# An antibody Fv against a Streptomyces helix-turn-helix transcriptional regulator

Target, a helix-turn-helix transcriptional regulator from Streptomyces (possibly a single domain): GAAPRPRGPTAPGSHPGGYRELSGREVEVLRLVAEGQSNKAIGVSMGLSALTVKSHLARIARKLGTGDRAGMVAVALRTGIIH

Starting Fv, numbered sequentially along each chain: VH: QVQLVQSGAEVKKPGSSVKVSCKASGGTLSNYEVGWVRQAPGQGLEWVGSVLPLSGTTNYARKFQGRVTITADKSSNIAYMELTSLRFEDTAVYYCARDLQYVPPGFAPTFDPDFDVWGQGTTVTVSS VL: QSALTQPPSASGSPGQSVTISCTGTYNDGDKLDYVSWYQQHAGKVPKLMIFEDDRRASGVPDRFSGSKSGNTASLTVSGLQAEDEADYYCSSYDVSLKEVVFGGGTKLTVL

Folding the sequences together gives this model.
Amino acid sequence: GAAPRPRGPTAPGSHPGGYRELSGREVEVLRLVAEGQSNKAIGVSMGLSALTVKSHLARIARKLGTGDRAGMVAVALRTGIIH
Amino acid sequence: QVQLVQSGAEVKKPGSSVKVSCKASGGTLSNYEVGWVRQAPGQGLEWVGSVLPLSGTTNYARKFQGRVTITADKSSNIAYMELTSLRFEDTAVYYCARDLQYVPPGFAPTFDPDFDVWGQGTTVTVSS
Amino acid sequence: QSALTQPPSASGSPGQSVTISCTGTYNDGDKLDYVSWYQQHAGKVPKLMIFEDDRRASGVPDRFSGSKSGNTASLTVSGLQAEDEADYYCSSYDVSLKEVVFGGGTKLTVL
């Protein structure tokens, strides 16, 4: 008989459809946020414009499921992404 | 598995319009950026624009601003691209594609996609 | 406007490694951001291979790897196989122009 059809993506370990792991660059952005740096200051530290930093934060927000800076840092500390 | 199925090939005259559809099955489009990418014969890939179906928010390449409208009907799981004032150089295969990144409710799209799932493409031919 | 420059062709023999470059044209002072790589076989739809510079998409063999240094991203295909013969496109997002940009593509030939 035919093989069973593969199931679609699940949330495992796992979220509803999507990549959730932060890149090393995104971890560094969060670390600087946790130190209280502005987007402009982060940009100077990393050689990026403030707009690019904002774009990274938006991408991080989607991965972590929280939209504010305090929430991002709280999730990152709770899950061990930063210290 | 999510699959994207696009509407059929179109032959159009210069100055007219085309509307291509992209329907998802096996998953939702609502929380994912849907992009439109075209490829002229023998040429590379060119991004046209994107929409986040959940909010209706769009982002268009400047080249197409004013001629393109990208929409989505999240209840039917269909995205659309309409291109107006067609020119001969608009002859291309038009792909819809879904971004890898889930966008939670209440979040704005970044429009920085990694197109993971692609439709089969729709050939649009503009000829007199 | 930003541009991504790729060599038009690359080649290698089975079992060898080939590296395809992607260099950003720098318009606004920023470094080249995340780069993605797409594979497209003749007559087929594109397939995401690498995203966020060096992460493999689901189901992509580990002989495909990505890297980035300065404004140049690289796709390396090791252990080259006949089915790797395809066009390869890099892509990046220009945050200041709010546009997705594709490189011109590299045709990889397996000799």
């Amino acid at each position: 008989g035919a093989a069973p059809r593969p199931r679609g993506p699940t949330a495992p370990g796992s979220h509803p459809g999507g990549y959730r792991e932060l890149s090393g660059r995104e971890v560094e952005v969060l670390r600087l946020v946790a130190e209280g740096q502005s987007n402009k200051a982060i940009g100077v530290s990393m050689g990026l414009s403030a707009l690019t930093v904002k774009s990274h934060l938006a991408r991080i927000a989607r991965k972590l499921g929280t939209g504010d800076r305090a929430g991002m840092v709280a999730v990152a500390l709770r899950t061990g992404i930063i210290h | 598995q999510v699959q994207l199925v696009q509407s059929g090939a179109e032959v159009k005259k210069p100055g007219s319009s085309v509307k291509v559809s992209c329907k998802a099955s096996g998953g939702t489009l609502s929380n994912y950026e849907v992009g439109w990418v075209r490829q002229a014969p023998g040429q590379g890939l060119e991004w046209v624009g994107s929409v986040l179906p959940l909010s209706g928010t769009t982002n268009y390449a400047r080249k197409f601003q004013g001629r393109v409208t990208i929409t989505a009907d999240k209840s039917s799981n269909i995205a659309y691209m309409e291109l107006t004032s067609l020119r001969f150089e608009d002859t291309a295969v038009y792909y819809c594609a879904r971004d890898l990144q889930y966008v939670p409710p209440g979040f704005a799209p970044t429009f920085d996609p990694d197109f993971d799932v692609w439709g089969q493409g729709t050939t649009v031919t503009v000829s007199s | 406007q930003s541009a991504l420059t790729q060599p038009p062709s690359a080649s290698g023999s089975p079992g060898q490694s080939v590296t395809i470059s992607c260099t950003g044209t720098y318009n606004d002072g920023d470094k080249l951001d995340y780069v993605s790589w797409y594979q497209q076989h003749a007559g087929k739809v594109p397939k995401l291979m690498i995203f966020e510079d060096d992460r493999r998409a689901s189901g992509v063999p580990d002989r495909f790897s990505g890297s980035k240094s300065g404004n140049t991203a690289s796709l390396t295909v090791s252990g080259l196989q006949a089915e790797d013969e395809a066009d390869y496109y890099c892509s990046s997002y220009d945050v200041s122009l709010k546009e997705v940009v594709f490189g011109g593509g590299t045709k990889l030939t397996v000799l």

All structures and outcomes here were predicted computationally, and none was tested by experiment.

## CDR-H3 and the light-chain loops

The first candidate was H:V103F/L:Y34R (H: and L: mark the antibody's heavy and light chains; target residues have no prefix). H:V103, in CDR-H3, had rested on R62, while L:Y34, in CDR-L1, had hydrogen-bonded to S23 and E26 and touched H56 and R59. The pair was expected to enhance affinity and became the working design. H:F103 stayed on R62, and L:R34 traded the tyrosine's bonds for one to S55. A ring offers arginine a broader surface than valine does, which may have helped, although either change could have been responsible.

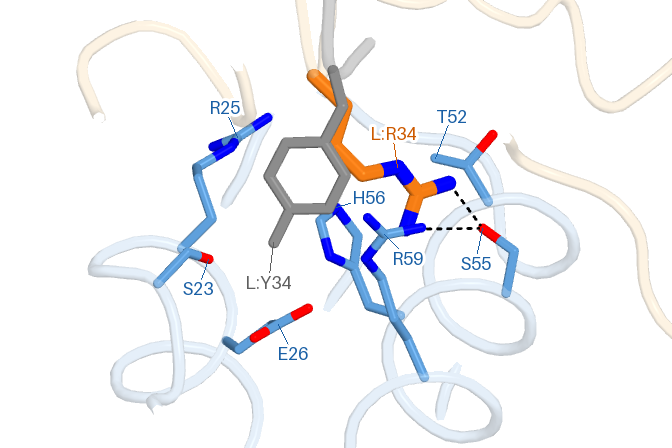
L:Y34R near S23, E26, S55, H56 and R59, with the old side chain in gray, the new one in orange and target residues in blue. Only one of the repeated predictions is pictured each time, with dashes for its possible hydrogen bonds; the description keeps to bonds found in a majority of the models.

Next came H:F107G/L:R55F. H:F107, in CDR-H3, had covered A61, R62, G65 and T66 at the end of a target helix. L:R55, in CDR-L2, had hydrogen-bonded to Y19 and the E21 backbone and formed a salt bridge with E21. This candidate was expected to reduce affinity sharply. No reliable binding arrangement emerged, perhaps because glycine left nothing to pack and phenylalanine could supply neither charge nor side-chain hydrogen bonds.

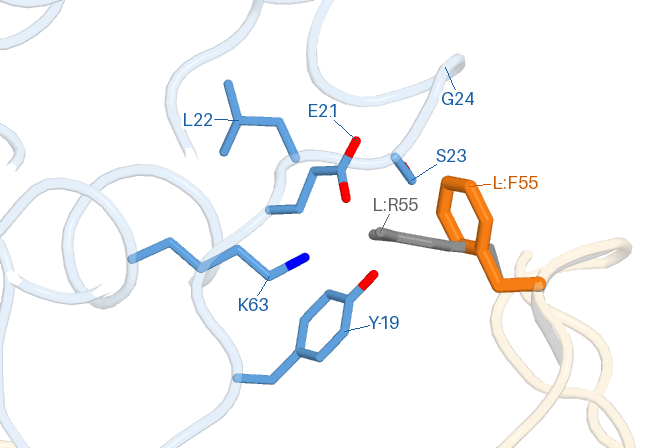
L:R55F laid onto the earlier design's pose, near Y19, E21 and S23.

H:Y102T/L:D33S replaced a CDR-H3 tyrosine lying against H15 and G17, and a CDR-L1 aspartate that paired with R25, hydrogen-bonded to H56 and touched L48. A reduction in affinity was expected. H:T102 bonded to R62 through its backbone, while L:S33 only grazed T52. Losing the ring's packing or the aspartate's charge pairing could explain the decline.

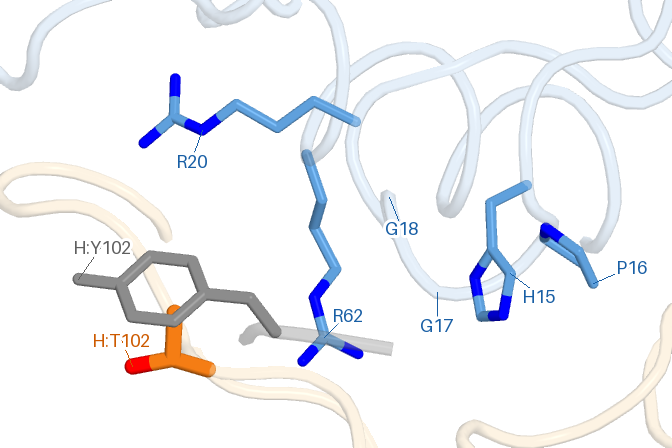
H:Y102T near H15, G17 and R62.

## The heavy chain along R59 and R62

In H:F103Y/H:F107M, both phenylalanines touching R62 were exchanged, including the one that also covered A61, G65 and T66. The candidate was expected to reduce affinity. H:Y103 added a hydrogen bond to R62, but H:M107 reached only A61. A flexible methionine probably covered this patch less well than a flat ring.

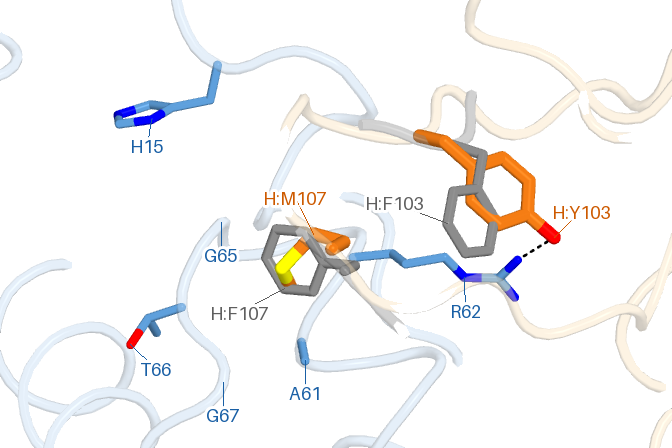
H:F107M and H:F103Y near A61, R62, G65 and T66.

H:F103G/H:D112E removed the ring on R62 and lengthened a CDR-H3 aspartate that held R59 by a salt bridge and a backbone hydrogen bond. Affinity was expected to fall steeply. The binder shifted, and H:G103 scarcely met R62. H:E112 kept the backbone bond but reached S55 instead of forming the salt bridge, suggesting that length mattered as well as charge.

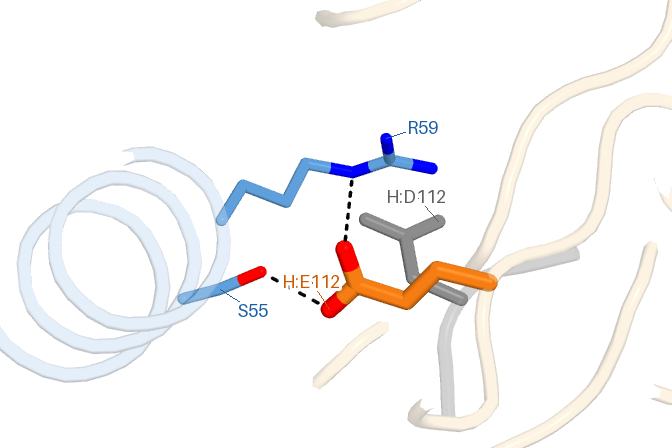
H:D112E near S55 and R59.

## The light-chain side of the interface

The next candidate, L:K31S/L:R55Y, altered a CDR-L1 lysine that touched G47 and bonded to it backbone to backbone, along with the arginine engaging Y19 and E21. It was expected to reduce affinity greatly. Again the complex could not be placed with confidence. Tyrosine can form hydrogen bonds but not a salt bridge, so the missing charge was one plausible cause.

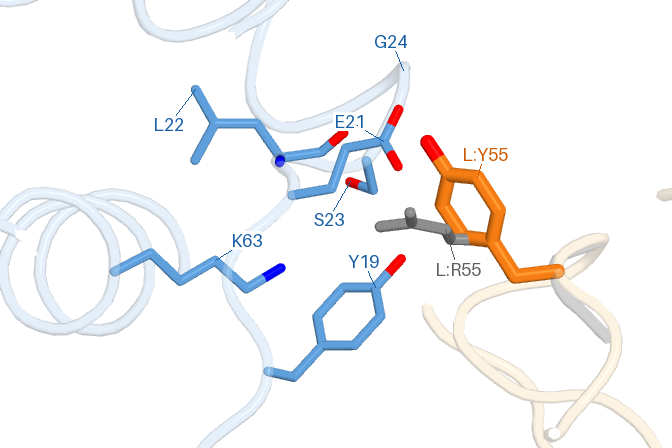
L:R55Y laid onto the earlier design's pose, near Y19, E21 and S23.

H:F103V/L:V95H restored the original valine where phenylalanine had met R62, and replaced a CDR-L3 valine resting on L51 and S55. Lower affinity was expected. H:V103 made only marginal contact with R62, L:H95 lay on L51 and T52, and H:D114 lost its salt bridge to R59. This fitted a preference for a ring at H:103, though histidine may also have suited the nonpolar L51 poorly.

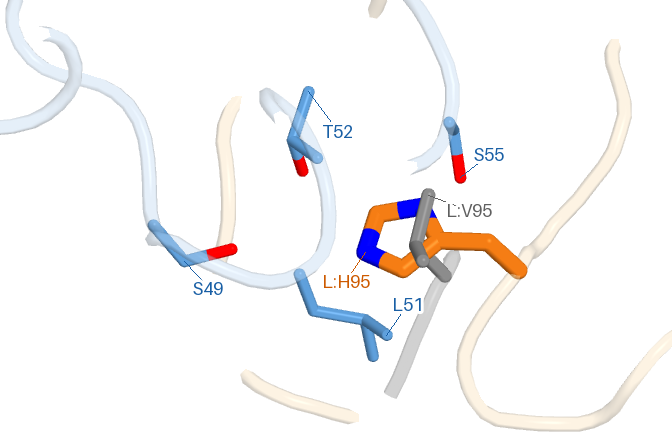
L:V95H near L51, T52 and S55.

With L:D33T/L:F51L, the changes fell on the aspartate engaging R25 and H56 and on a framework phenylalanine against Y19. Together they were expected to reduce affinity. L:L51 still met Y19, but L:T33 merely brushed T52. As with serine, a neutral hydroxyl apparently could not stand in for the carboxylate.

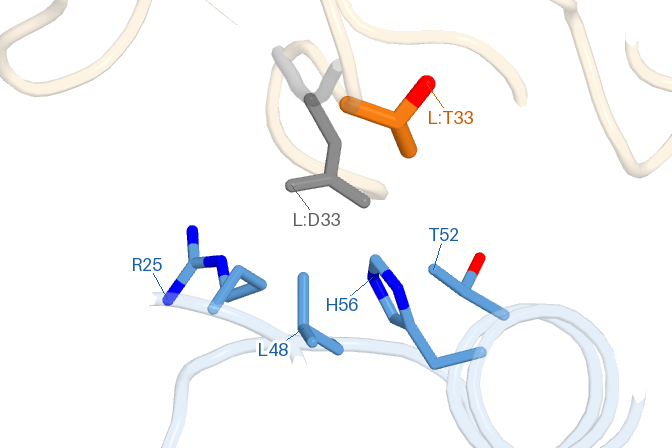
L:D33T near R25, L48, T52 and H56.

L:D30E/L:R34Y followed, both in CDR-L1. L:D30 had hydrogen-bonded to S49 and T52 and touched L48, and L:R34 had bonded to S55 beside H56 and R59. A large loss of affinity was expected. L:E30 kept only the T52 bond, perhaps being too long to fit against S49. L:Y34 regained its bonds to S23 and E26 and added one to H56, so extra hydrogen bonds did not guarantee a better candidate.

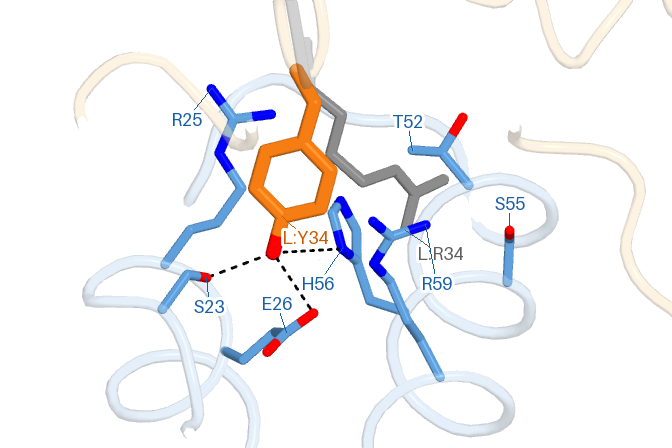
L:R34Y near S23, R25, E26, S55, H56 and R59.

H:P104H/L:D33Y exchanged a CDR-H3 proline lying on R62 and the aspartate paired with R25. The combination was expected to reduce affinity severely. H:H104 found no lasting contact, and H:F107 came away from A61 and R62. L:Y33 lay along T52, S55 and H56, with no salt bridge. Proline restricts the backbone, so its removal may have loosened the loop and compounded the lost charge pair.

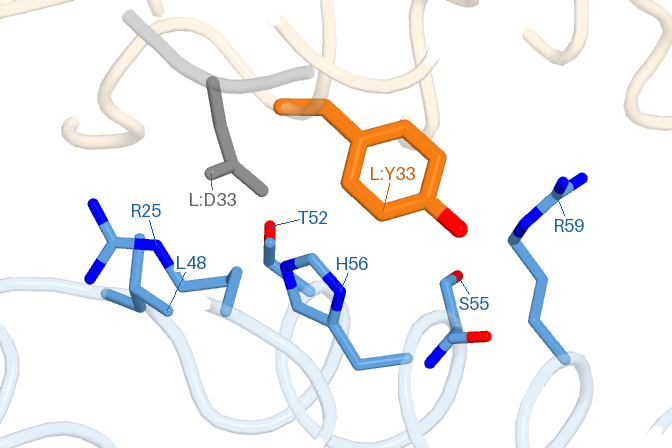
L:D33Y near R25, T52, S55 and H56.

## Along the CDR-H3 loop

H:F107W/H:D114Y enlarged the ring over A61, R62, G65 and T66 and replaced another aspartate paired with R59. Affinity was expected to drop markedly. No dependable pose was obtained, leaving it open whether tryptophan's bulk, the lost charge or both were at fault.

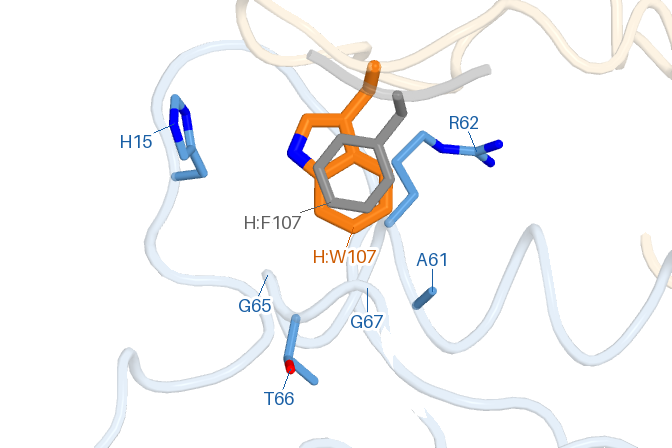
H:F107W near A61, R62, G65 and T66.

In H:Y102D/L:V95I, the old residues were the tyrosine against H15 and G17 and the valine against L51 and S55. This pair was expected to reduce affinity. H:D102 gained a salt bridge to R20, and L:I95 added contact with T52, but H:T110 lost a hydrogen bond to R62. The new charge pair may not have repaid the loss of aromatic packing.

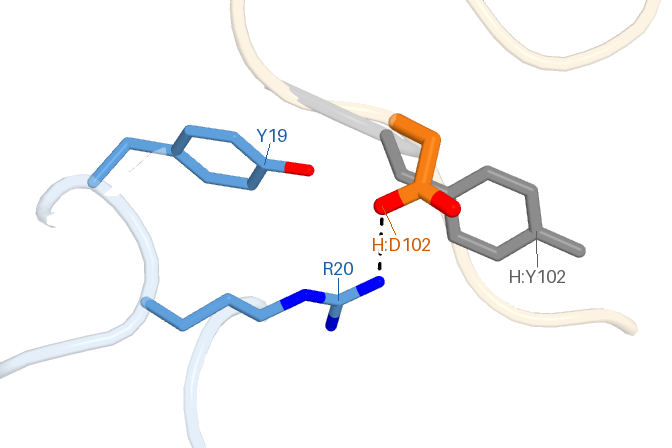
H:Y102D near Y19 and R20, with the old binder laid onto the new pose.

H:Q101M/L:L32D changed a glutamine that hydrogen-bonded to R59 and leaned on K63, plus a CDR-L1 leucine with no persistent target contact. The candidate was expected to enhance affinity and was carried forward as the working design. H:M101 lay against R62 and K63, whose long hydrocarbon stems plausibly suited methionine. L:D32 also made no lasting contact, so the contacts did not reveal any contribution from it, and L:D30 lost hydrogen bonds to T52 and the S49 backbone.

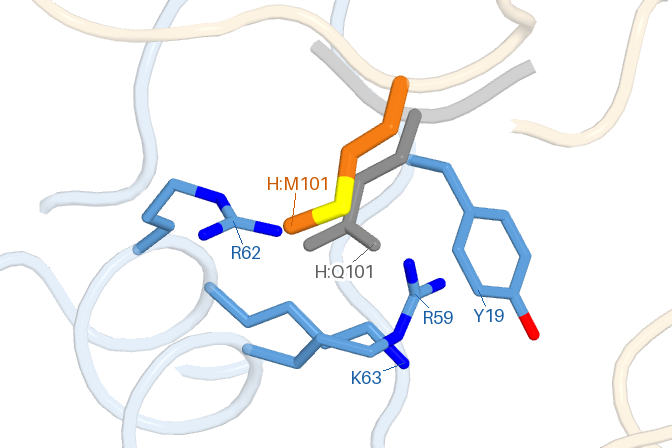
H:Q101M near R59, R62 and K63.

## Around K63 and the loop at E21

H:M101Q/L:R34Y reverted the methionine on R62 and K63 and the arginine that now sat against the like-charged R59. The reversions were expected to reduce affinity. H:Q101 touched only K63, while L:Y34 again bonded to S23 and E26. Weaker packing at H:101 may have been responsible; the contacts did not explain why arginine might be preferable at L:34.

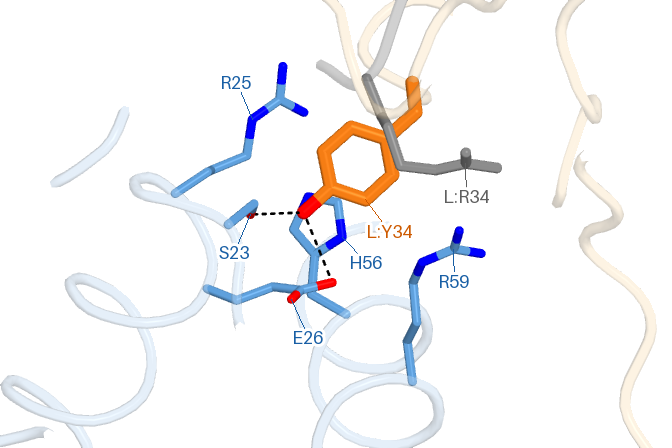
L:R34Y near S23, R25, E26, H56 and R59.

H:Y102D/L:R55A replaced the tyrosine, now on P16, and the arginine that paired with E21 and bonded to the E21 and L22 backbone. Affinity was expected to decline. H:D102 engaged H15, R20 and R62, but L:A55 only skimmed R7 and Y19. Like the aromatic replacements, alanine could not pair with E21, which probably contributed.

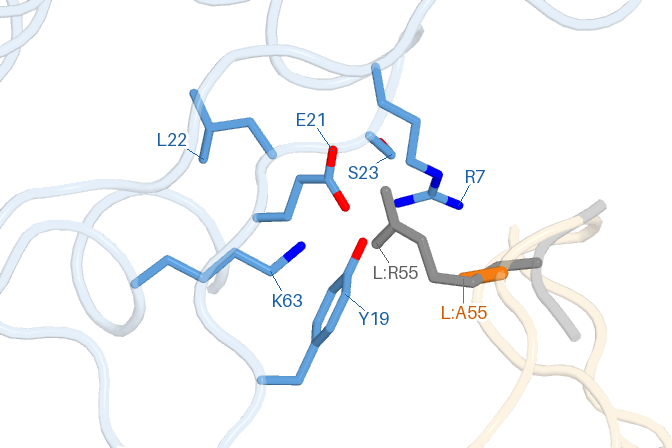
L:R55A near R7, Y19, E21 and L22.

H:Y32E/H:D112E combined a change to a CDR-H1 tyrosine lacking stable contacts with one to the aspartate that now bridged R59 and R62. It was expected to reduce affinity substantially. H:E32 made no steady contact, and H:E112 again turned to S55 and formed no salt bridge. The repeat supported the inference that the shorter acid fitted better.

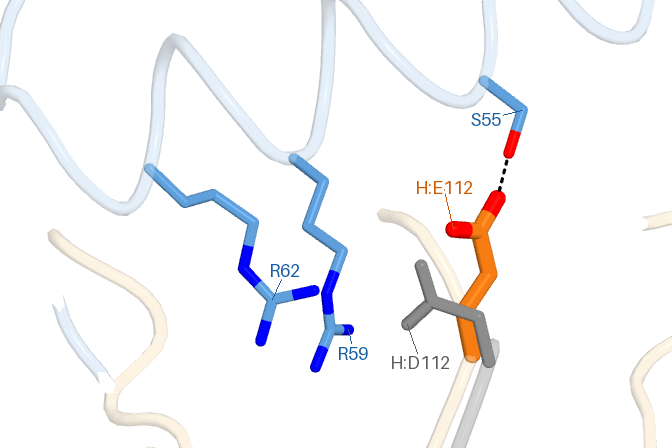
H:D112E near S55, R59 and R62.

## The interface as a whole

The best design carried H:Q101M/H:V103F/L:L32D/L:Y34R. It was expected to enhance affinity greatly over the starting Fv, although its modelled interface was only moderately confident.

Final design: VH: QVQLVQSGAEVKKPGSSVKVSCKASGGTLSNYEVGWVRQAPGQGLEWVGSVLPLSGTTNYARKFQGRVTITADKSSNIAYMELTSLRFEDTAVYYCARDLMYFPPGFAPTFDPDFDVWGQGTTVTVSS VL: QSALTQPPSASGSPGQSVTISCTGTYNDGDKDDRVSWYQQHAGKVPKLMIFEDDRRASGVPDRFSGSKSGNTASLTVSGLQAEDEADYYCSSYDVSLKEVVFGGGTKLTVL

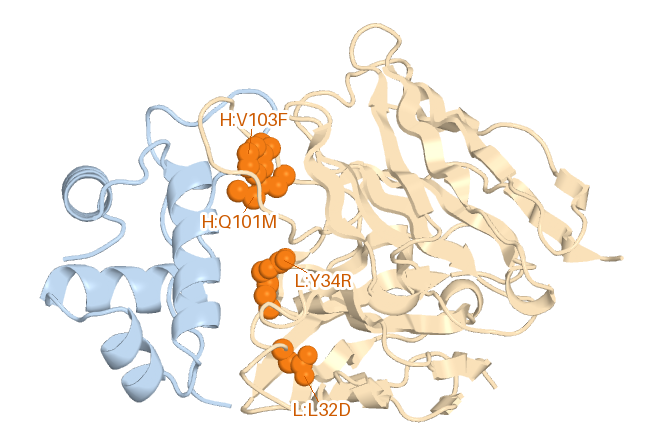
The whole final complex, with the target in pale blue, the binder in pale orange and side chains that differ from the start as orange spheres.

Because changes came in pairs, each positional preference remained an inference. The predictions favored a CDR-H3 that met the basic R59, R62 and K63 with both nonpolar packing and negative charge: methionine at H:101, phenylalanine at H:103 and H:107, proline at H:104, and aspartate at H:112 and H:114. Tyrosine at H:102 suited the loop around P16.

On the light chain, they favored aspartate at L:33 for R25 and H56, arginine at L:55 for E21, and valine at L:95 against L51. Arginine at L:34 and aspartate at L:32 belonged to the favored combination without a clear structural reason. The predictions argued against lengthening the acids at H:112 and L:30, neutralizing L:33 or L:55, swapping the H:107 ring for something smaller or larger, and giving up established packing for a new polar contact.